# Mutating a minibinder against a Streptomyces oxidoreductase

A lone phenylalanine, set in a loop beside an arginine, marks the binding site on this molybdopterin-dependent oxidoreductase from Streptomyces. The target sequence may represent one domain of the protein. All structures and binding effects described here are inferred by computation, not observed.

Target: MGVRASPYSGTGEAEGGRRAMSGASGTARTGRCVELCGETGEPARLTVAELAGGWPEQRAEVIFDCATSGPRHHTFTGPLLRDVLLGALPGAVPATRKDRAGRLLVVAGADGHRAVLAWAEVDEEFRYAPVLLAVRLDGALLDAPHLVVPADRCGARYVSAVTGVRLVRPGLPVAAGEERLVSGAG

Starting binder, 65 residues: MNPYYYLVQAAKYADDEFTEQLIEVLEEYLEEDNNPDEEEIKSAISYLRRKLEYNRRKKKKKGGR

Structure prediction before any mutation:
């Protein structure tokens, strides 16, 4: 790690609160955090403000059908999920194409909703689809990021108020009582 | 290539428990009315179910339970 990590990484404060990346410096974070986990190592924790300031902003315009008011256009902005994970979890994404093809992303929301994506969906050597950890909706800053999947043709994999993103290798044992896919959107 | 192809490829060597949980997630996506990806999702589920059947047969042949 250089003098400061490129993104405001949530890999905790380095020894003694030396995280030069935080816009809020080394003080206690306010607001909600998203936890980002690889297979091993320390999770990263990022606030909406850190997500908004730490990566290039992307924009996605999507249409939702509302049962009472019909189709509604919405504009989301925020960083690409791929960019956030590459920056916040250095070394977690495998170097080889074959290994990357065997990884999944499990995205959990505050209400218990979950989405599953393949890492290959966002990887530039594969599908290279834009997927956002959106921090704004129609210009307004969100209190927690939203998972936005503009290439999907329906909203099944959108997640409000994301609390966690885990990069997983299927079949790798997890701690007892930690179920990555159990009762996801169910 | 549709996203469900990539999910299946990533789960190719998953153990049976993970595979069963992934099938449940994919079946939940089918509950959405007018899901435009219905055929792709059904194809992914079919693949994963065949994988489970193959694994069960191998365990039986090798003396597994």
């Amino acid at each position: 790690m250089g003098v400061r990590a490129s993104p405001y990484s949530g890999t905790g404060e380095a020894e003694g609160g030396r995280r030069a990346m935080s816009g809020a410096s080394g003080t206690a974070r306010t607001g909600r955090c998203v936890e980002l986990c690889g297979e091993t190592g320390e999770p990263a924790r990022l606030t909406v403000a850190e997500l908004a300031g730490g990566w290039p902003e992307q924009r996605a315009e999507v249409i939702f059908d509302c049962a009472t008011s019909g189709p509604r256009h919405h504009t989301f902005t925020g960083p690409l999920l791929r960019d956030v994970l590459l920056g916040a979890l250095p070394g977690a994404v495998p170097a080889t194409r074959k290994d990357r093809a065997g990884r999944l992303l499990v995205v959990a929301g505050a209400d218990g909703h979950r989405a599953v994506l393949a890492w290959a969906e966002v990887d530039e050597e594969f599908r290279y689809a834009p997927v956002l950890l959106a921090v704004r909706l129609d210009g307004a800053l969100l209190d927690a990021p939203h998972l936005v999947v503009p290439a999907d043709r329906c909203g099944a994999r959108y997640v409000s108020a994301v609390t966690g993103v885990r990069l997983v290798r299927p079949g790798l044992p997890v701690a007892a009582g930690e179920e990555r896919l159990v009762s996801g959107a169910g | 290539m549709n996203p469900y192809y990539y999910l299946v490829q990533a789960a190719k060597y998953a153990d049976d428990e993970f595979t069963e949980q992934l099938i449940e997630v994919l079946e939940e996506y089918l509950e959405e009315d007018n899901n435009p990806d219905e055929e792709e999702i059904k194809s992914a589920i079919s693949y994963l179910r065949r994988k489970l059947e193959y694994n069960r047969r191998k365990k039986k042949k090798k003396g597994g339970r």

Mutations always refer to the binder. Each mutant is built from, and compared with, the best design so far.

## 1. Y13K + E38A

This mutant ranks higher, and both mutations are kept. Lys13, in the binder's first helix, grazes target Pro170, whereas Tyr13 had no steady partner. Position 38 makes no lasting contact either way. Binder Tyr29 gains a hydrogen bond to the backbone of target Arg114, but how the mutations help is unclear.

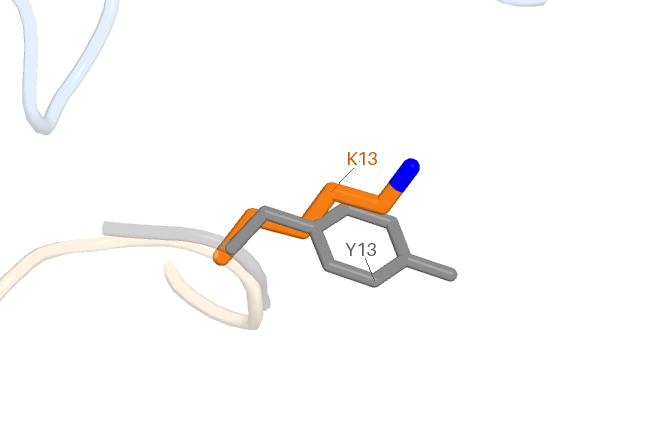
Y13K, with the old side chain gray and the new one orange; target residues, blue in other close-ups, are too distant to be drawn. Only one of the repeated predictions is pictured each time, with dashes for its possible hydrogen bonds; the text goes by what most predictions agree on, which may be fewer bonds.

## 2. P3E + D15I + E17Y + D33E

The mutant ranks far lower and cannot be placed reliably on the target. Binder Pro3 had rested against target Glu121, Arg127 and Arg157, and Asp15 had formed a salt bridge with target Arg180. Either loss may matter, but the four mutations cannot be separated.

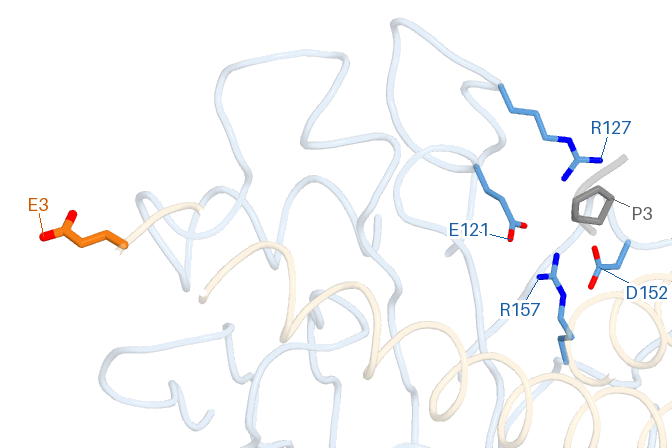
P3E laid onto the earlier pose, with target Glu121, Arg127, Asp152 and Arg157.

## 3. L7Y + Q21M + Y29W + E32M

These mutations rank far lower. Binder Tyr7 adds hydrogen bonds to target Val116 and Arg157 but loses leucine's contact with Ala118. Trp29, in the second helix, lacks the tyrosine's hydrogen bonds to the backbone of target Arg114 and Val116. Met21 and Met32 give up polar links to target Leu181 and Arg4, respectively. The lost bonds plausibly outweigh the new ones.

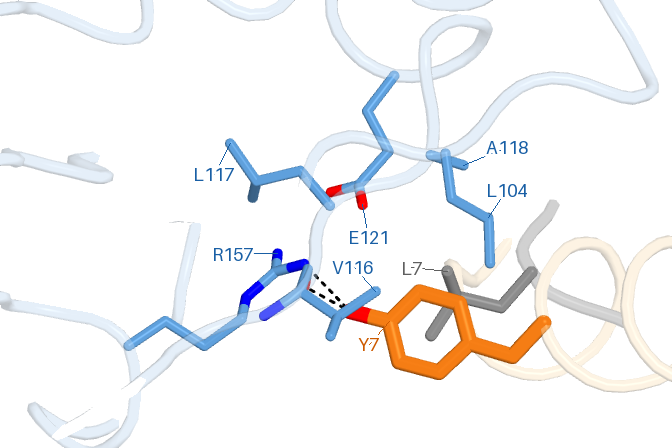
L7Y with target Leu104, Val116, Leu117, Ala118, Glu121 and Arg157.

## 4. A14F + E32F

The pair ranks higher and is carried forward. In a binder loop, Ala14 reached only target Pro170, while Phe14 also covers Leu104, Val168 and Arg169. In another loop, Phe32 trades a salt bridge with target Arg4 for packing against Gly155 and Ala156. Both rings cover largely nonpolar surface, which probably explains the gain, though their shares are unknown.

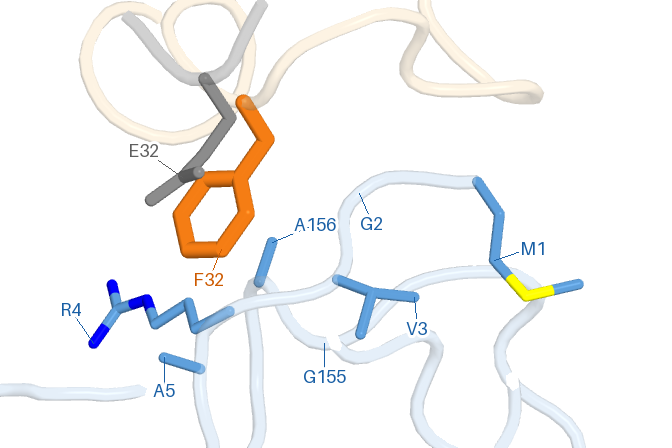
E32F with target Gly155, Ala156 and residues Met1 to Ala5.

## 5. Q9S + F32E

Here the design ranks lower. Binder Glu32 only brushes target Ala156, where the ring had covered Gly155 as well, and Ser9 loses a faint contact with target Ala101. The binder's N-terminus also loses its links to target Arg127. The result is consistent with a preference for a ring at position 32.

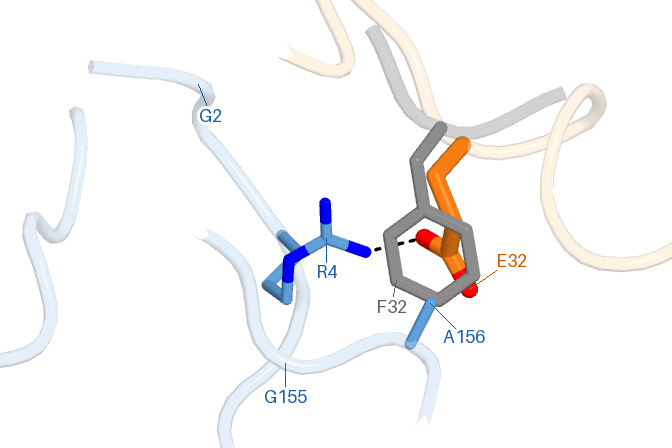
F32E with target Gly2, Arg4, Gly155 and Ala156.

## 6. N34D + D37F

The ranking is essentially unchanged, and neither mutation is kept. Binder Phe37 gives up the salt bridge to target Arg153 and leans on Asp152 instead, while Asp34 skims target Asp65, Arg153 and Cys154. The salt bridge appears replaceable, at least in this combination.

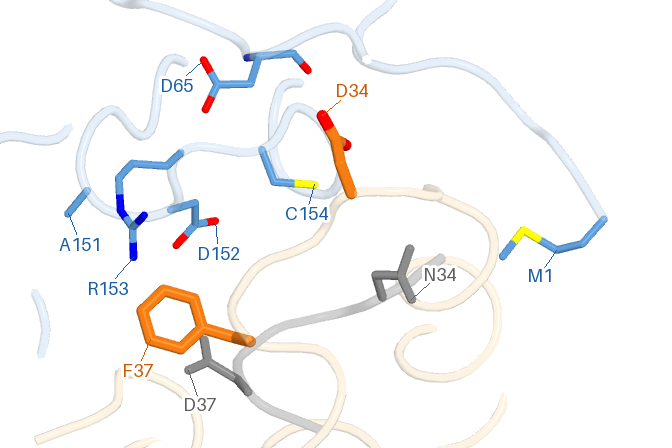
D37F and N34D with target Met1, Asp65 and residues Ala151 to Cys154.

## 7. Y4K + E17Q + F18A + D37M

This set ranks far lower, with no dependable binding position predicted. F18A removes a second-helix ring that lay against target Leu104, Val168 and Leu181. E17Q and D37M remove the acids paired with target Arg180 and Arg153, and Y4K puts a positive charge where tyrosine had grazed target Arg157. Lost nonpolar packing and poorer charge matching could both contribute.

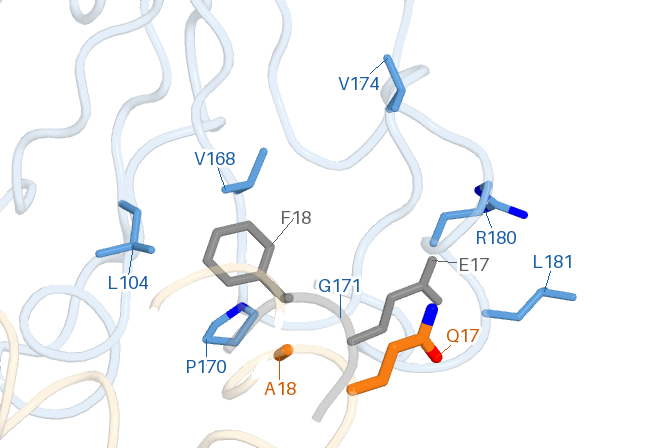
F18A and E17Q with nearby target residues, including Leu104, Val168, Arg180 and Leu181.

## 8. F14Y + D33L

The design ranks far lower, and the binder shifts. Binder Tyr14 leaves the patch around target Leu104 and Val168 and hydrogen-bonds to the backbone of Lys98 and Gly102. Position 33 remains without a steady partner. The added hydroxyl may suit the nonpolar patch poorly, although D33L could also act indirectly.

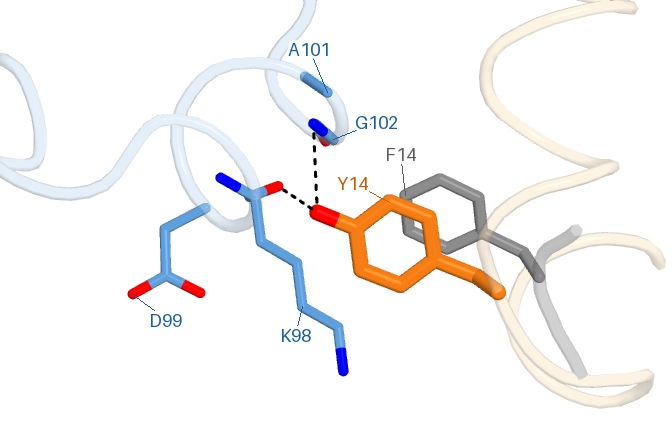
F14Y, with the old binder laid onto the new pose, beside target Lys98, Asp99, Ala101 and Gly102.

## 9. L7T + F18Y + D33T + E40D

Again the mutant ranks far lower and the pose moves. Binder Tyr18 lies against target Ala101 and Ala120, away from the phenylalanine's partners Leu104, Val168 and Leu181. Thr7 replaces packing on target Val116 with a hydrogen bond to its backbone. Positions 33 and 40 make little contact before or after. Hydroxyls at two nonpolar contact points are a plausible cause.

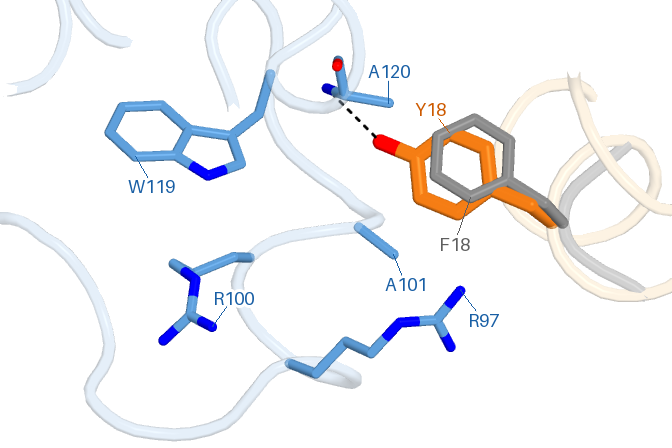
F18Y, with the old binder laid onto the new pose, near target Arg97, Arg100, Ala101, Trp119 and Ala120.

## 10. P3G + Y4F + L7I + P36A

This combination ranks higher and becomes the best design so far. In the preceding design, binder Leu7 packed only against target Val116; Ile7 also reaches Leu104, Leu117 and Ala118. Phe4 sits more fully against target Arg157, while Gly3 retains only light versions of proline's contacts. Ala36 keeps the backbone hydrogen bond to target Arg153, and binder Tyr29 and Phe32 now reach target His113. Isoleucine's branched shape may fit the strand surface well, but its effect is not isolated.

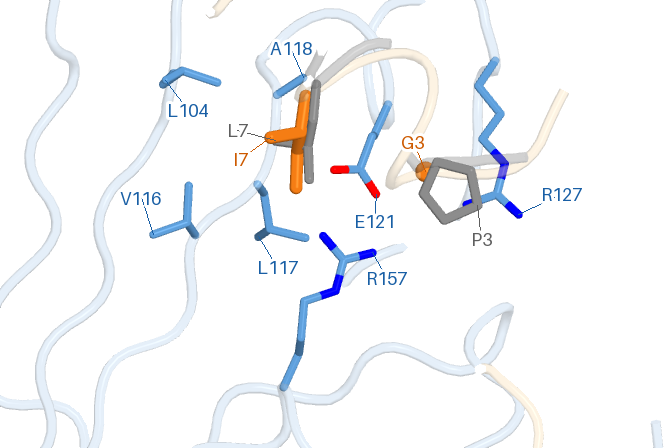
L7I and P3G with target Leu104, Val116, Leu117, Ala118, Glu121, Arg127 and Arg157.

## 11. G3L + I7M + K13A + D37N

The four together rank far lower. Binder Met7 retains only target Val116 among isoleucine's partners, and Asn37 loses the salt bridge to target Arg153. Leu3 gains contacts with target Arg127 and Ala151, and Ala13 still meets target Pro170. Thinner packing at position 7 may be part of the cost.

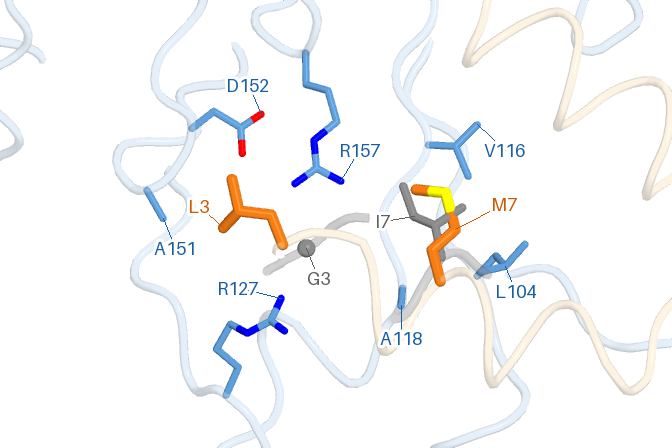
I7M and G3L with nearby target residues, including Leu104, Val116, Ala118, Arg127 and Ala151.

## 12. F14R + F18K + V25Q + D37N

This mutant ranks far lower and adopts a different pose. Binder Arg14 and Lys18 abandon target Leu104 and Val168, keeping only a hydrogen bond to the Pro170 backbone and a glancing contact with Gly171, respectively. Gln25 moves to the same target loop, and Asn37 goes from target Arg153 to Arg157. Charged side chains are probably poor substitutes for the rings on this hydrophobic patch.

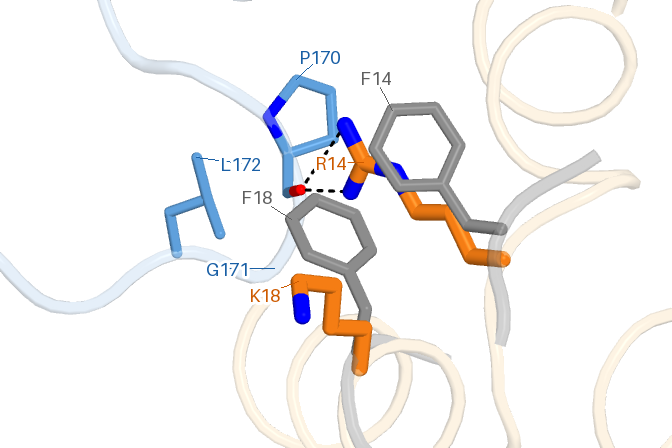
F14R and F18K, with the old binder laid onto the new pose, beside target Pro170, Gly171 and Leu172.

## 13. A10I + F32W

With these substitutions the design ranks lower. Binder Ile10, in the first helix, adds target Arg103 and Ala118 to alanine's partners, Gly102 and Leu104. Trp32 loses target His113, and binder Tyr6 loses target Glu121 and Phe126. The extra bulk may unseat neighbouring contacts.

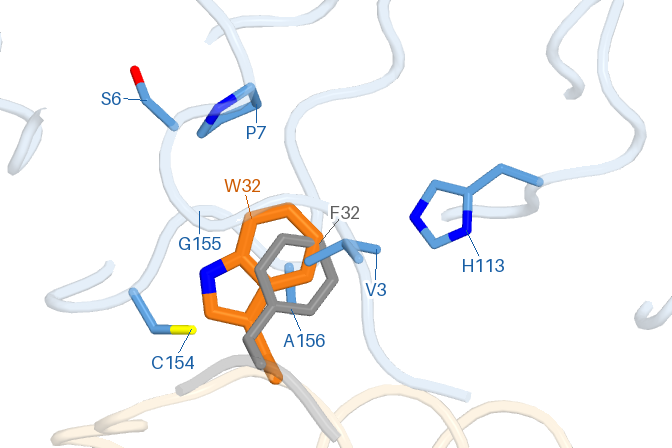
F32W with nearby target residues, including His113, Cys154, Gly155 and Ala156.

## 14. F14A + D15G + Q21E + K42R

This mutant ranks about level and is not adopted. Binder Ala14 loses most of the ring's packing, but Gly15 forms backbone hydrogen bonds with target Gly171 and Glu178. Glu21 adds a salt bridge to target Arg180 and hydrogen bonds to the backbone of Leu181 and Val182. Position 42 has no steady partner. The new polar links may compensate for the missing ring.

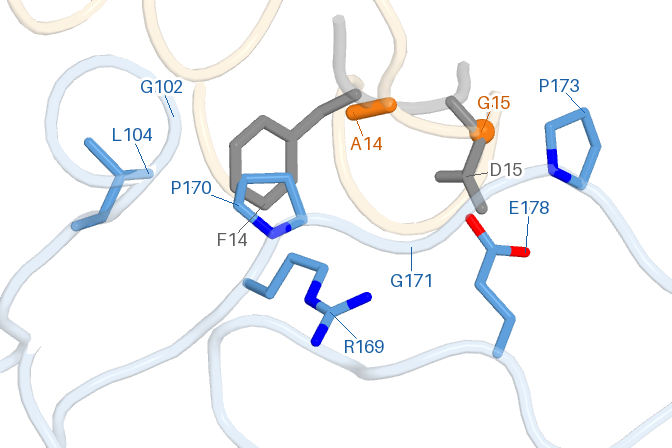
F14A and D15G with nearby target residues, including Leu104, Pro170, Gly171 and Glu178.

## 15. F18M + E28R + F32H + D37N

The mutant ranks lower. Binder Met18 only grazes target Val168, losing Leu104 and Leu181, and His32 loses target His113 and Cys154. Arg28 and Asn37 forfeit salt bridges to target Arg114 and Arg153, respectively. Every mutation removes some interaction, so the cost may be shared.

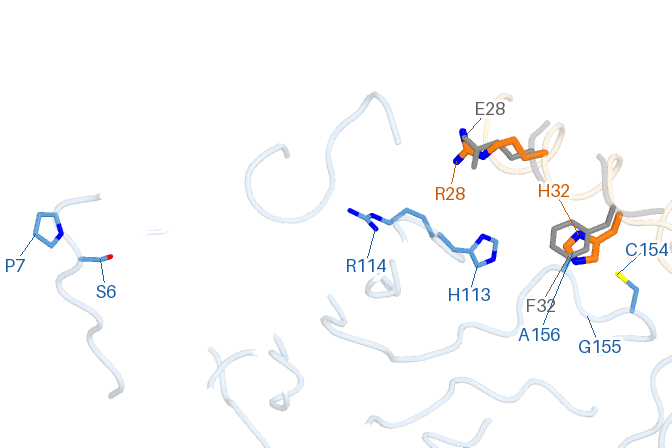
F32H and E28R with nearby target residues, including His113, Arg114, Cys154, Gly155 and Ala156.

## The best design

Mutant 10 is the best overall and ranks far higher than the start, with a confidently predicted interface. It carries P3G + Y4F + L7I + Y13K + A14F + E32F + P36A + E38A.

Its sequence: MNGFYYIVQAAKKFDDEFTEQLIEVLEEYLEFDNNADAEEIKSAISYLRRKLEYNRRKKKKKGGR

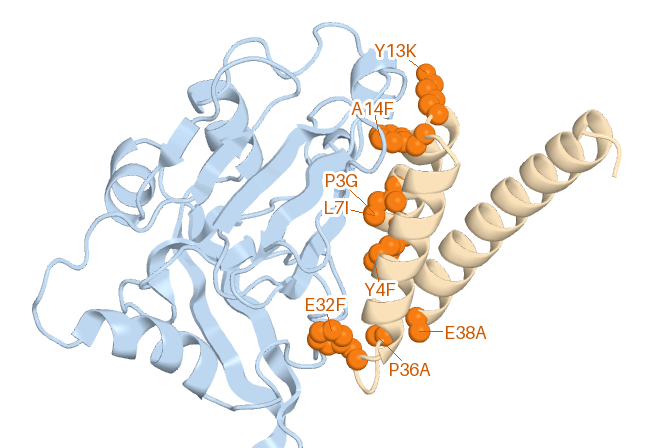
The final complex, with the target pale blue, the binder pale orange and side chains that differ from the start as orange spheres.

## What the target wants

The predictions favor nonpolar coverage of the target's strands at Leu104, Val116 to Ala118 and Val168. The binder supplies it with isoleucine at position 7, a small alanine at 10, and phenylalanine at 14 and 18. The ring at 14 seems dispensable when new polar contacts form nearby, whereas every mutant that replaces Phe18 ranks lower.

Around this core, the favored binder has Phe4 against target Arg157, Tyr6 against target Phe126 and Arg127, and Phe32 across target His113 and Cys154 to Ala156. Binder Tyr29 hydrogen-bonds to the backbone of target Arg114 and Val116. Acids at binder positions 28, 37 and 40 pair with target Arg114 and Arg153, although the one at 37 can be exchanged in one combination without evident cost.

The predictions argue against hydroxyls or positive charges at positions 14 and 18, tyrosine, threonine or methionine at 7, and extra bulk at 10, 29 and 32. Because every mutant carries several mutations, each of these preferences remains an inference.